Sizing up side chains on a minibinder for an SseB domain protein

The starting design is a 66-residue minibinder that sits against an SseB protein N-terminal domain-containing protein from Actinomycetes, pairing its own strands with the target's. Nothing here has been made or tested in a lab: structures and outcomes alike are computed.

Target sequence: MFRFLRRRDADTPAPVQADPAAEAAERAATFWAWWDENLPEIASALGDGEPQRIENLVADAVAGVHPDLTFSIEHGEKAAFALVISSQADPDLRPYTDAWMAAAPAADTLWEYHDSVPAVPDPTQVTVNLRGEKYPLEQVRVAAQVDEAEGLVDVAVYHPGFGALDDAARRALTFLPLDAALGERLAADRLGRVETAEAEPDGAIGLLELRELVRELDRNAQ

Starting binder: MRRRRADGLVEESAEDLYNLARGEDEPPPYFRQSNPKEDEDGRRYRELILFAESGTLYPAVVPDER

This is the structural model for those sequences.
């Protein structure tokens, strides 16, 4: 018969009651202290045009906020750079991105901070390059069906280049245009079903018309 | 990572994606990176997008070797 020798509980802390908001705030504070300490190394890599040097460094810190977060370092709207985190429309991640943003330092001329991927100014001037092949977003066609009762729009996305693509590449070319046109937050709030169309739908519209349709829906639902 | 032969999104490394973008554009310092994921064979991968100064996006799925 095997028997445990009991140890004193001094090395085992009392259980901590989980509080998602308090945990999110603690992780956010830890991130921003790290950010302040590591910003010289990050800025050096970016200034050298070598973001690959800090990809894993930043990814590890963002994972400390929540392991399922996506992040980017982008051109800022007003600052030179934007650090953007994304919940990828997962509502379970919103407490963590909210706490992160609430604790963020003030923007300055070098850095601004966003808790969602912004819309681009003109999505029709964006091109997606897949292994050397170009897929201009101005060629995207969208069938949009508004559900006024739910305040949502269902979309089917078509690009004439889809025939050359597998399922994963078609999904990328389905969702990247929607993010470019709407931004992550508006897309999460107002898109219902998102489908990849195999042929150009009747009555399809371009991304700028889709943007206006969804922005109008959002204004009316508020 | 579930690699398909016809998957135009998969690159063998992040360096290959950077080289593609540098061969066609004025890329870095801008990028987007997903959380690490695992395919059916237990291989780790991540999604990476490079943002060229031209406004061109270079999306790929690349190995995550951490």
């Amino acid at each position: 018969m095997f028997r445990f020798l009991r140890r004193r509980d001094a090395d085992t802390p009392a259980p901590v009651q989980a509080d998602p908001a308090a945990e999110a705030a603690e992780r956010a504070a830890t991130f921003w202290a790290w950010w302040d300490e590591n910003l010289p190394e990050i800025a050096s890599a970016l200034g050298d045009g070598e973001p690959q040097r800090i990809e894993n460094l930043v990814a590890d810190a963002v994972a400390g906020v929540h392991p399922d977060l996506t992040f980017s370092i982008e051109h800022g709207e007003k600052a030179a750079f934007a650090l953007v985190i994304s919940s990828q429309a997962d509502p379970d991640l919103r407490p963590y991105t909210d706490a992160w943003m609430a604790a963020a330092p003030a923007a300055d001329t070098l850095w601004e901070y966003h808790d969602s991927v912004p819309a681009v100014p003109d999505p029709t001037q964006v091109t997606v390059n897949l292994r050397g092949e170009k897929y201009p977003l101005e060629q995207v066609r969208v069938a949009a069906q508004v559900d006024e009762a739910e305040g949502l729009v269902d979309v089917a996305v078509y690009h004439p280049g889809f025939g050359a693509l597998d399922d994963a590449a078609r999904r990328a070319l389905t969702f990247l245009p929607l993010d470019a046109a709407l931004g992550e937050r508006l897309a999460a709030d107002r898109l219902g079903r998102v489908e990849t169309a195999e042929a150009e739908p009747d009555g399809a519209i371009g991304l700028l018309e889709l943007r206006e349709l969804v922005r109008e829906l959002d204004r009316n639902a508020q | 990572m579930r690699r398909r032969r016809a998957d135009g999104l998969v690159e063998e490394s992040a360096e290959d994606l950077y080289n593609l973008a540098r061969g066609e554009d004025e890329p870095p310092p801008y990028f987007r990176q997903s959380n690490p994921k695992e395919d059916e064979d237990g291989r780790r991968y991540r999604e990476l997008i490079l943002f060229a100064e031209s406004g061109t996006l270079y999306p790929a799925v690349v190995p995550d070797e951490r």

The binder's first strand, including Y30, F31, R32 and Q33, runs alongside target F71 to H75. Its fourth strand, including L57, Y58 and P59, meets target V126 to L130. Backbone hydrogen bonds join both pairs, while the binder's helices and loops add contacts around them. Every swap below is in the binder, and each mutant is built on the running best and compared with it.

What happens with Y30I and L57A?

Prediction: The mutant scores far below the starting design. In the first strand, isoleucine still meets target I73, E74 and H75 but no longer reaches F81. In the fourth, alanine keeps the backbone hydrogen bonds but gives up leucine's packing against target V126 and V128. Binder L20 also leaves target R131. Lost hydrophobic contact is a likely cause, though either swap could be responsible.

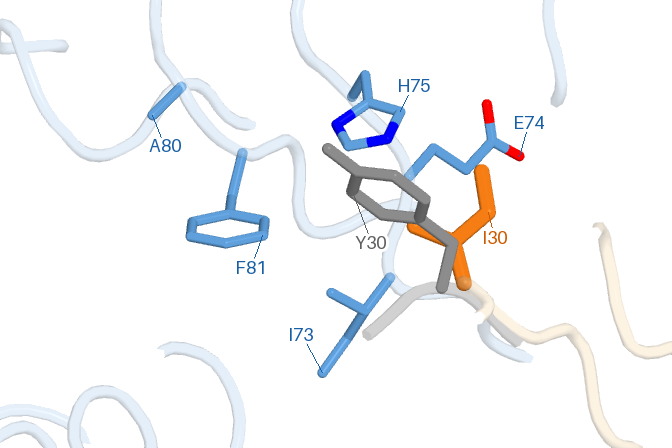
Y30I, with the old side chain in gray, the new one in orange, and target residues including I73, H75 and F81 in blue. In every panel, a dashed line is a polar contact in that particular model; the text counts only contacts that most of the models share.

How do E24Y and L48Q fare?

Prediction: Binding is expected to stay about the same. In the second helix, E24 trades a salt bridge to target K134 and a hydrogen bond to N129 for a tyrosine resting on G132. In the third strand, Q48 hydrogen-bonds to target E55, which leucine only grazes. Binder L9 gains target F2, while binder R66 loses its salt bridge to target D60. Gains and losses may cancel, and neither swap is kept.

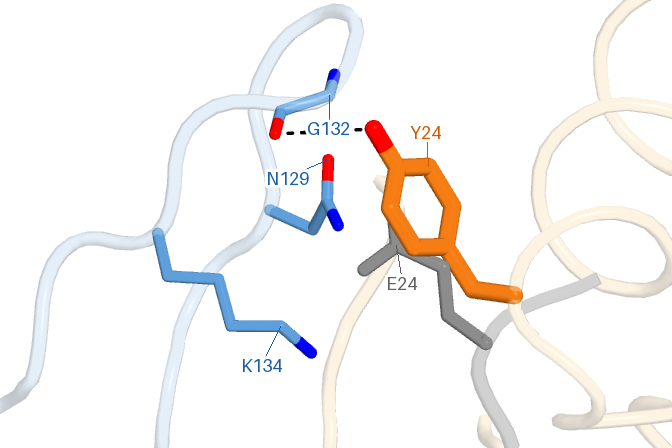
E24Y beside target N129, G132 and K134.

What about R32F with L57Q?

Prediction: This pair is predicted to weaken binding greatly. In the running best, R32 lies against target T70, S72 and V117 and forms a salt bridge with E74. Phenylalanine cannot supply that charge, and glutamine brings a polar amide to a position facing target valines. Both are plausible costs, but the mutant has no reliable placement from which to read new contacts.

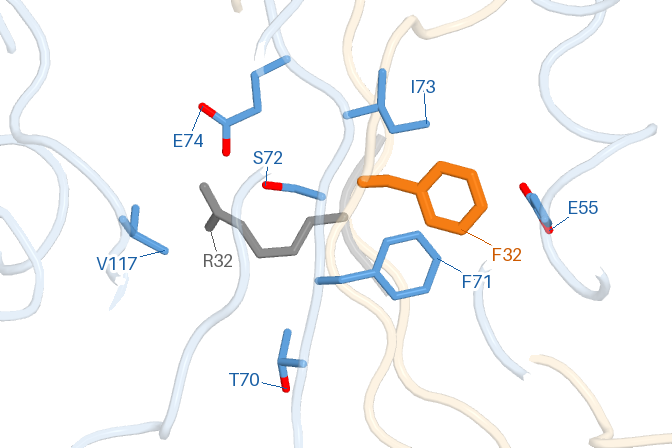
R32F, laid onto the earlier design's pose, near target T70, S72, E74 and V117.

Where do R32H and Y58N land?

Prediction: They land far below the running best, and how the mutant sits is uncertain. Histidine is shorter than arginine and mostly uncharged, so it is probably a poor partner for target E74. Asparagine removes the ring that Y58 lays against target N129. With both pairing strands altered, the blame cannot be divided.

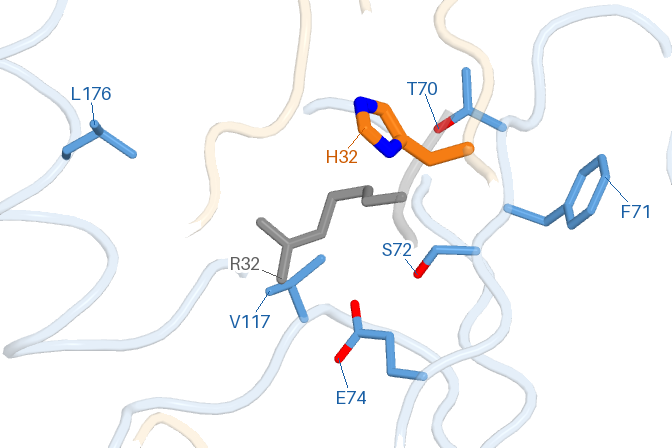
R32H with target T70, S72, E74 and V117.

What comes of F31N and R46L?

Prediction: Modelled binding weakens sharply. F31 normally nestles among target P51, I54, E55, F71 and I73, a largely hydrophobic patch that seems ill suited to a small amide. Leucine at third-strand position 46 cannot replace arginine's salt bridge to target E55. These are inferences from the old contacts, since the new complex is too uncertain to interpret.

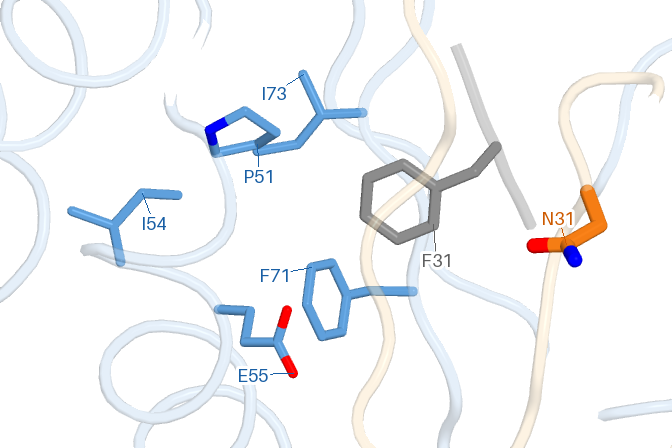
F31N among target P51, I54, E55, F71 and I73.

How does the binder respond to Q33A and L57N?

Prediction: It scores far below the running best, with no dependable binding arrangement. Q33 both touches target F71 and hydrogen-bonds to its backbone. Alanine could keep that bond but offers less surface. Asparagine, meanwhile, is a polar substitute for the leucine that covers target V126 and V128, which may again be costly.

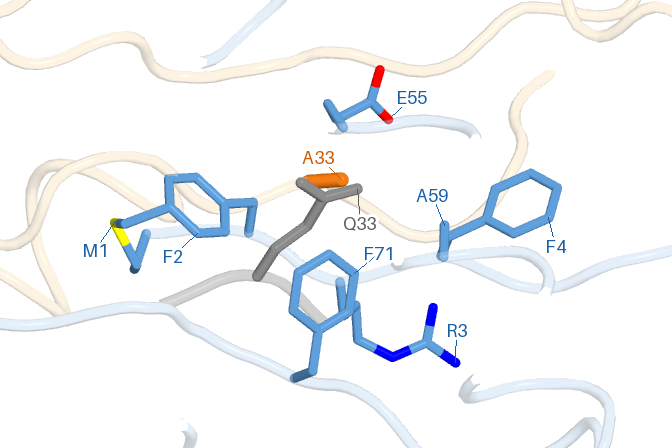
Q33A with target residues including E55, A59 and F71.

What do N35V and Y58T do?

Prediction: Together they are predicted to weaken binding by a wide margin. N35 sits in the loop after the first strand, touching target D68 and bonding backbone to backbone with L69, while Y58 leans on target N129. Both replacements branch close to the backbone, which might disturb the local fit, but no trustworthy pose emerges to confirm this.

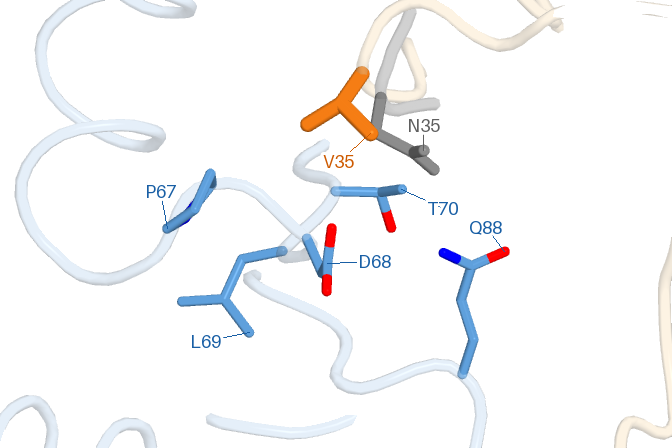
N35V near target P67, D68, L69 and T70.

And Q33F with F51R?

Prediction: This mutant falls far below the running best, which is still the starting design. F33 retains the contacts with target F71 and adds E55, but third-strand R51 does not hold phenylalanine's contact with target E74. The binder shifts, gaining a salt bridge from its D7 to target R171 while its L9, L20 and R32 lose target A168, R131 and T70, respectively. The rearrangement may cost more than the new contacts return.

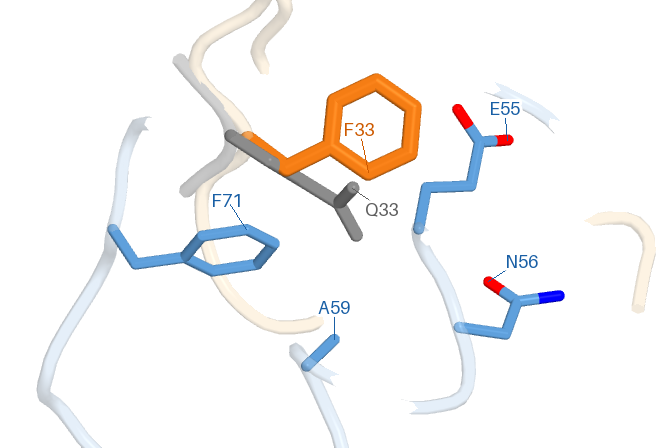
Q33F beside target E55, N56, A59 and F71.

What is the effect of F31L and L57V?

Prediction: The mutant scores about level with the running best and is not carried forward. L31 loses target P51 and I54 but keeps E55, F71 and I73. V57 still covers target V126 and V128, and both positions retain their backbone bonds, although binder T56 slips off target T127. Set beside the earlier mutants, this suggests that both sites accept a somewhat smaller side chain if it is hydrophobic and still reaches the target.

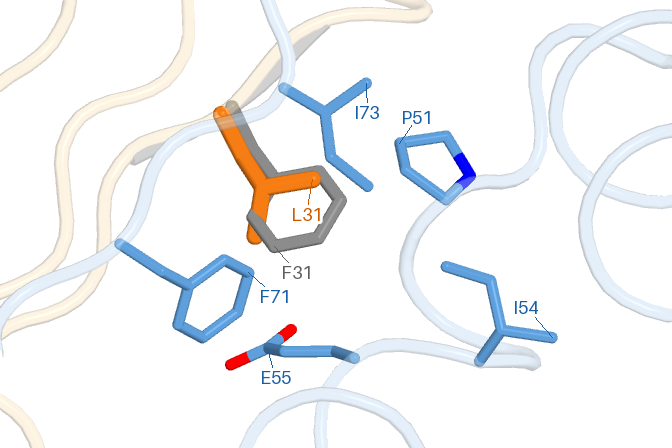
F31L among target P51, I54, E55, F71 and I73.

How do L20S and P29V compare?

Prediction: They are predicted to strengthen binding, and this mutant becomes the running best. Serine in the second helix gives up leucine's contact with target R131. In the first strand, V29 touches target G49, whereas proline rests on L46 and F81. Binder T56 also picks up target K134. These contacts do not readily explain the gain. Valine generally suits a strand better than proline does, which is one possible reason.

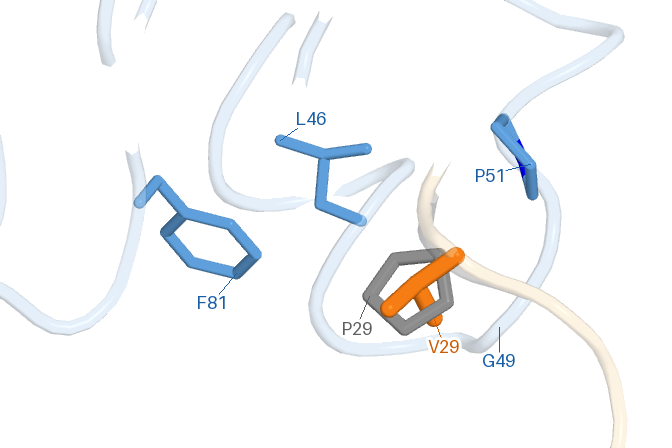
P29V with target L46, G49, P51 and F81.

What follows from A14R and N35E?

Prediction: The result is far below the new running best. Position 14, in the second helix, has no lasting contact with the target before or after. E35 loses asparagine's contact with target D68, perhaps because the two acids repel. The binder also moves, and its G8, L9 and R22 part from target D166, A168 and Q52, respectively.

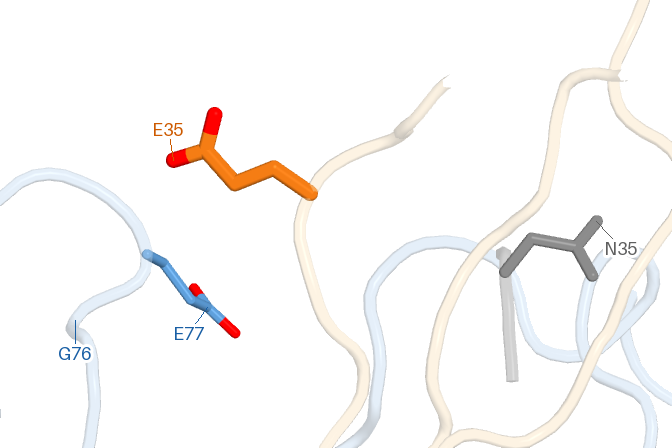
N35E, with the old binder laid onto the new pose, near target G76 and E77.

What happens with S20L and N35P?

Prediction: The mutant scores above the running best and takes its place, with V29 retained. Leucine returns to position 20 and to target R131, while binder T56 lets go of target K134. P35 lies against target D68, L69 and T70, where the preceding design's asparagine touches only D68. Proline's rigid ring may hold the loop in a shape that fits this surface, though its effect is not separated from that of the restored leucine.

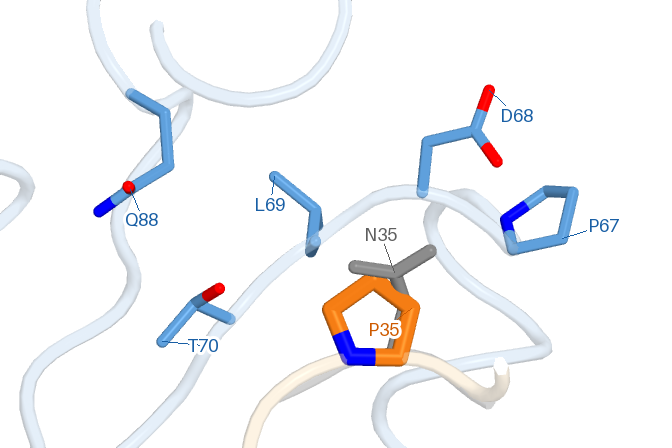
N35P near target P67, D68, L69 and T70.

Where do L48F and R66W leave the design?

Prediction: Computed binding weakens. F48 makes fuller contact with target E55 than leucine does, but tryptophan at the binder's tail loses both arginine's packing against target N56 and its salt bridge to D60. A backbone hydrogen bond between binder D7 and target R131 also goes. The detached tail may matter, although the D60 bridge disappears in the E24Y and L48Q mutant without a net penalty.

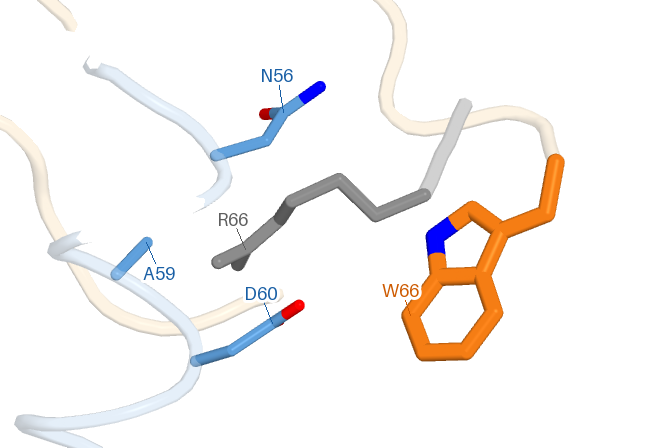
R66W beside target N56, A59 and D60.

How about R5A and Y18H?

Prediction: This pair scores below the running best. R5, in the first helix, only brushes target D166, and alanine makes no stable contact. In the second helix, H18 still touches target Q52 and hydrogen-bonds to E55, but lacks tyrosine's packing against P51 and E55 and its bond to the Q52 backbone. The smaller ring is a reasonable suspect. Contacts also change elsewhere, as binder V10 settles against target R131, binder D7 loses its bond there, and binder L9 leaves target A168.

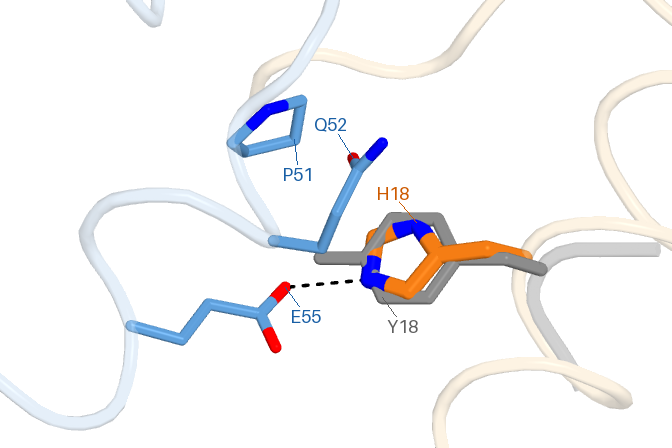
Y18H with target P51, Q52 and E55.

What do R5N and F51K change?

Prediction: Expected binding is essentially unchanged, so the running best stands. N5 drops the faint contact with target D166. By now F51 only skims target E74, and lysine does likewise, while binder R22 gains a hydrogen bond to the backbone of target G49. Both swapped positions look peripheral in this design, which adds to the suspicion that Y18H drives the previous drop.

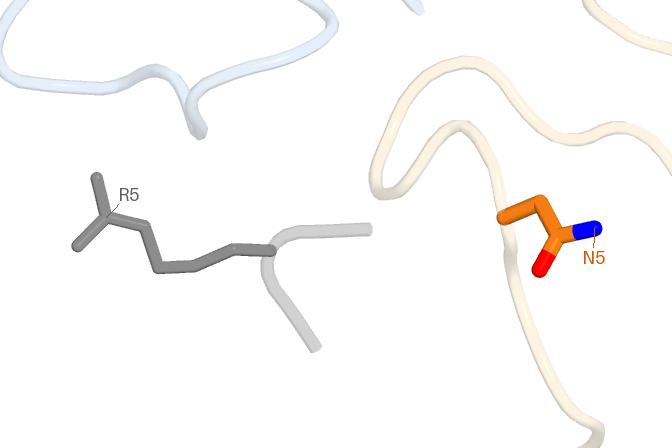
R5N, with the old binder laid onto the new pose and no target residue close enough to draw.

How do V10I and Y58F turn out?

Prediction: They score on a par with the running best and are not adopted. I10, in a loop, keeps valine's backbone hydrogen bond to target R131, although binder D7 loses its own. F58 rests on target N129 just as tyrosine does, suggesting that the hydroxyl is dispensable.

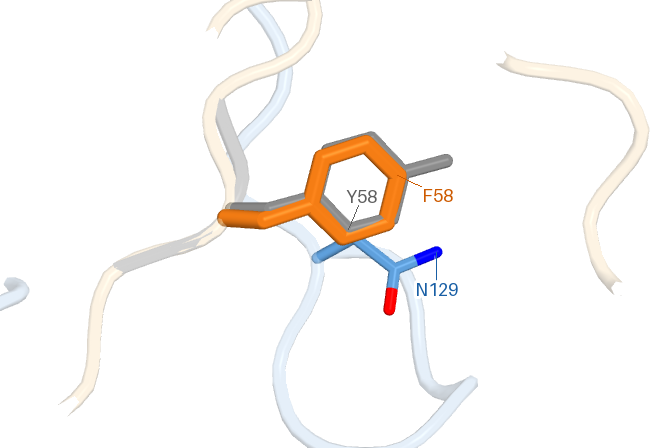
Y58F beside target N129.

The best design overall comes from the S20L and N35P mutant. Because position 20 is back to leucine, it differs from the start only by P29V and N35P. It scores far above the starting design, and its interface is predicted with confidence.

Final binder: MRRRRADGLVEESAEDLYNLARGEDEPPVYFRQSPPKEDEDGRRYRELILFAESGTLYPAVVPDER

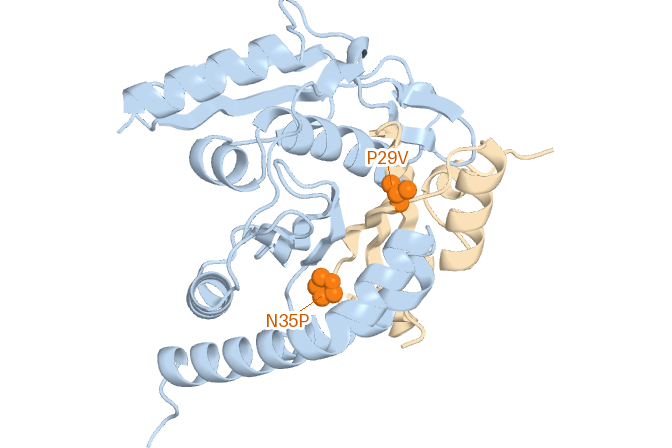
The whole final complex, with the target in pale blue, the binder in pale orange, and the P29V and N35P side chains as orange spheres.

So what does this target want? The predictions favor a binder that pairs backbones with both target strands and covers the neighboring surface. On the binder's first strand, that means an aromatic Y30 reaching target F81, phenylalanine or leucine at 31, a long, positive R32 for target E74, and Q33 against target F71. On the fourth, it means leucine or valine at 57 for target V126 and V128, an aromatic ring at 58, and P59 against target V128, L130 and L176. Valine at 29 and proline at 35 are favored as a combination, with binder Y18, R46 and R66 supporting the interface along the target's surface from P51 to D60.

The predictions argue against polar residues at binder position 31, polar or very small ones at 57, an acid at 35, and removing the arginine at 32 or the large rings at 18, 30 and 58. Because the swaps come in pairs, each of these preferences is an inference, best supported where several mutants agree, as they do on a hydrophobic side chain of moderate size at 57.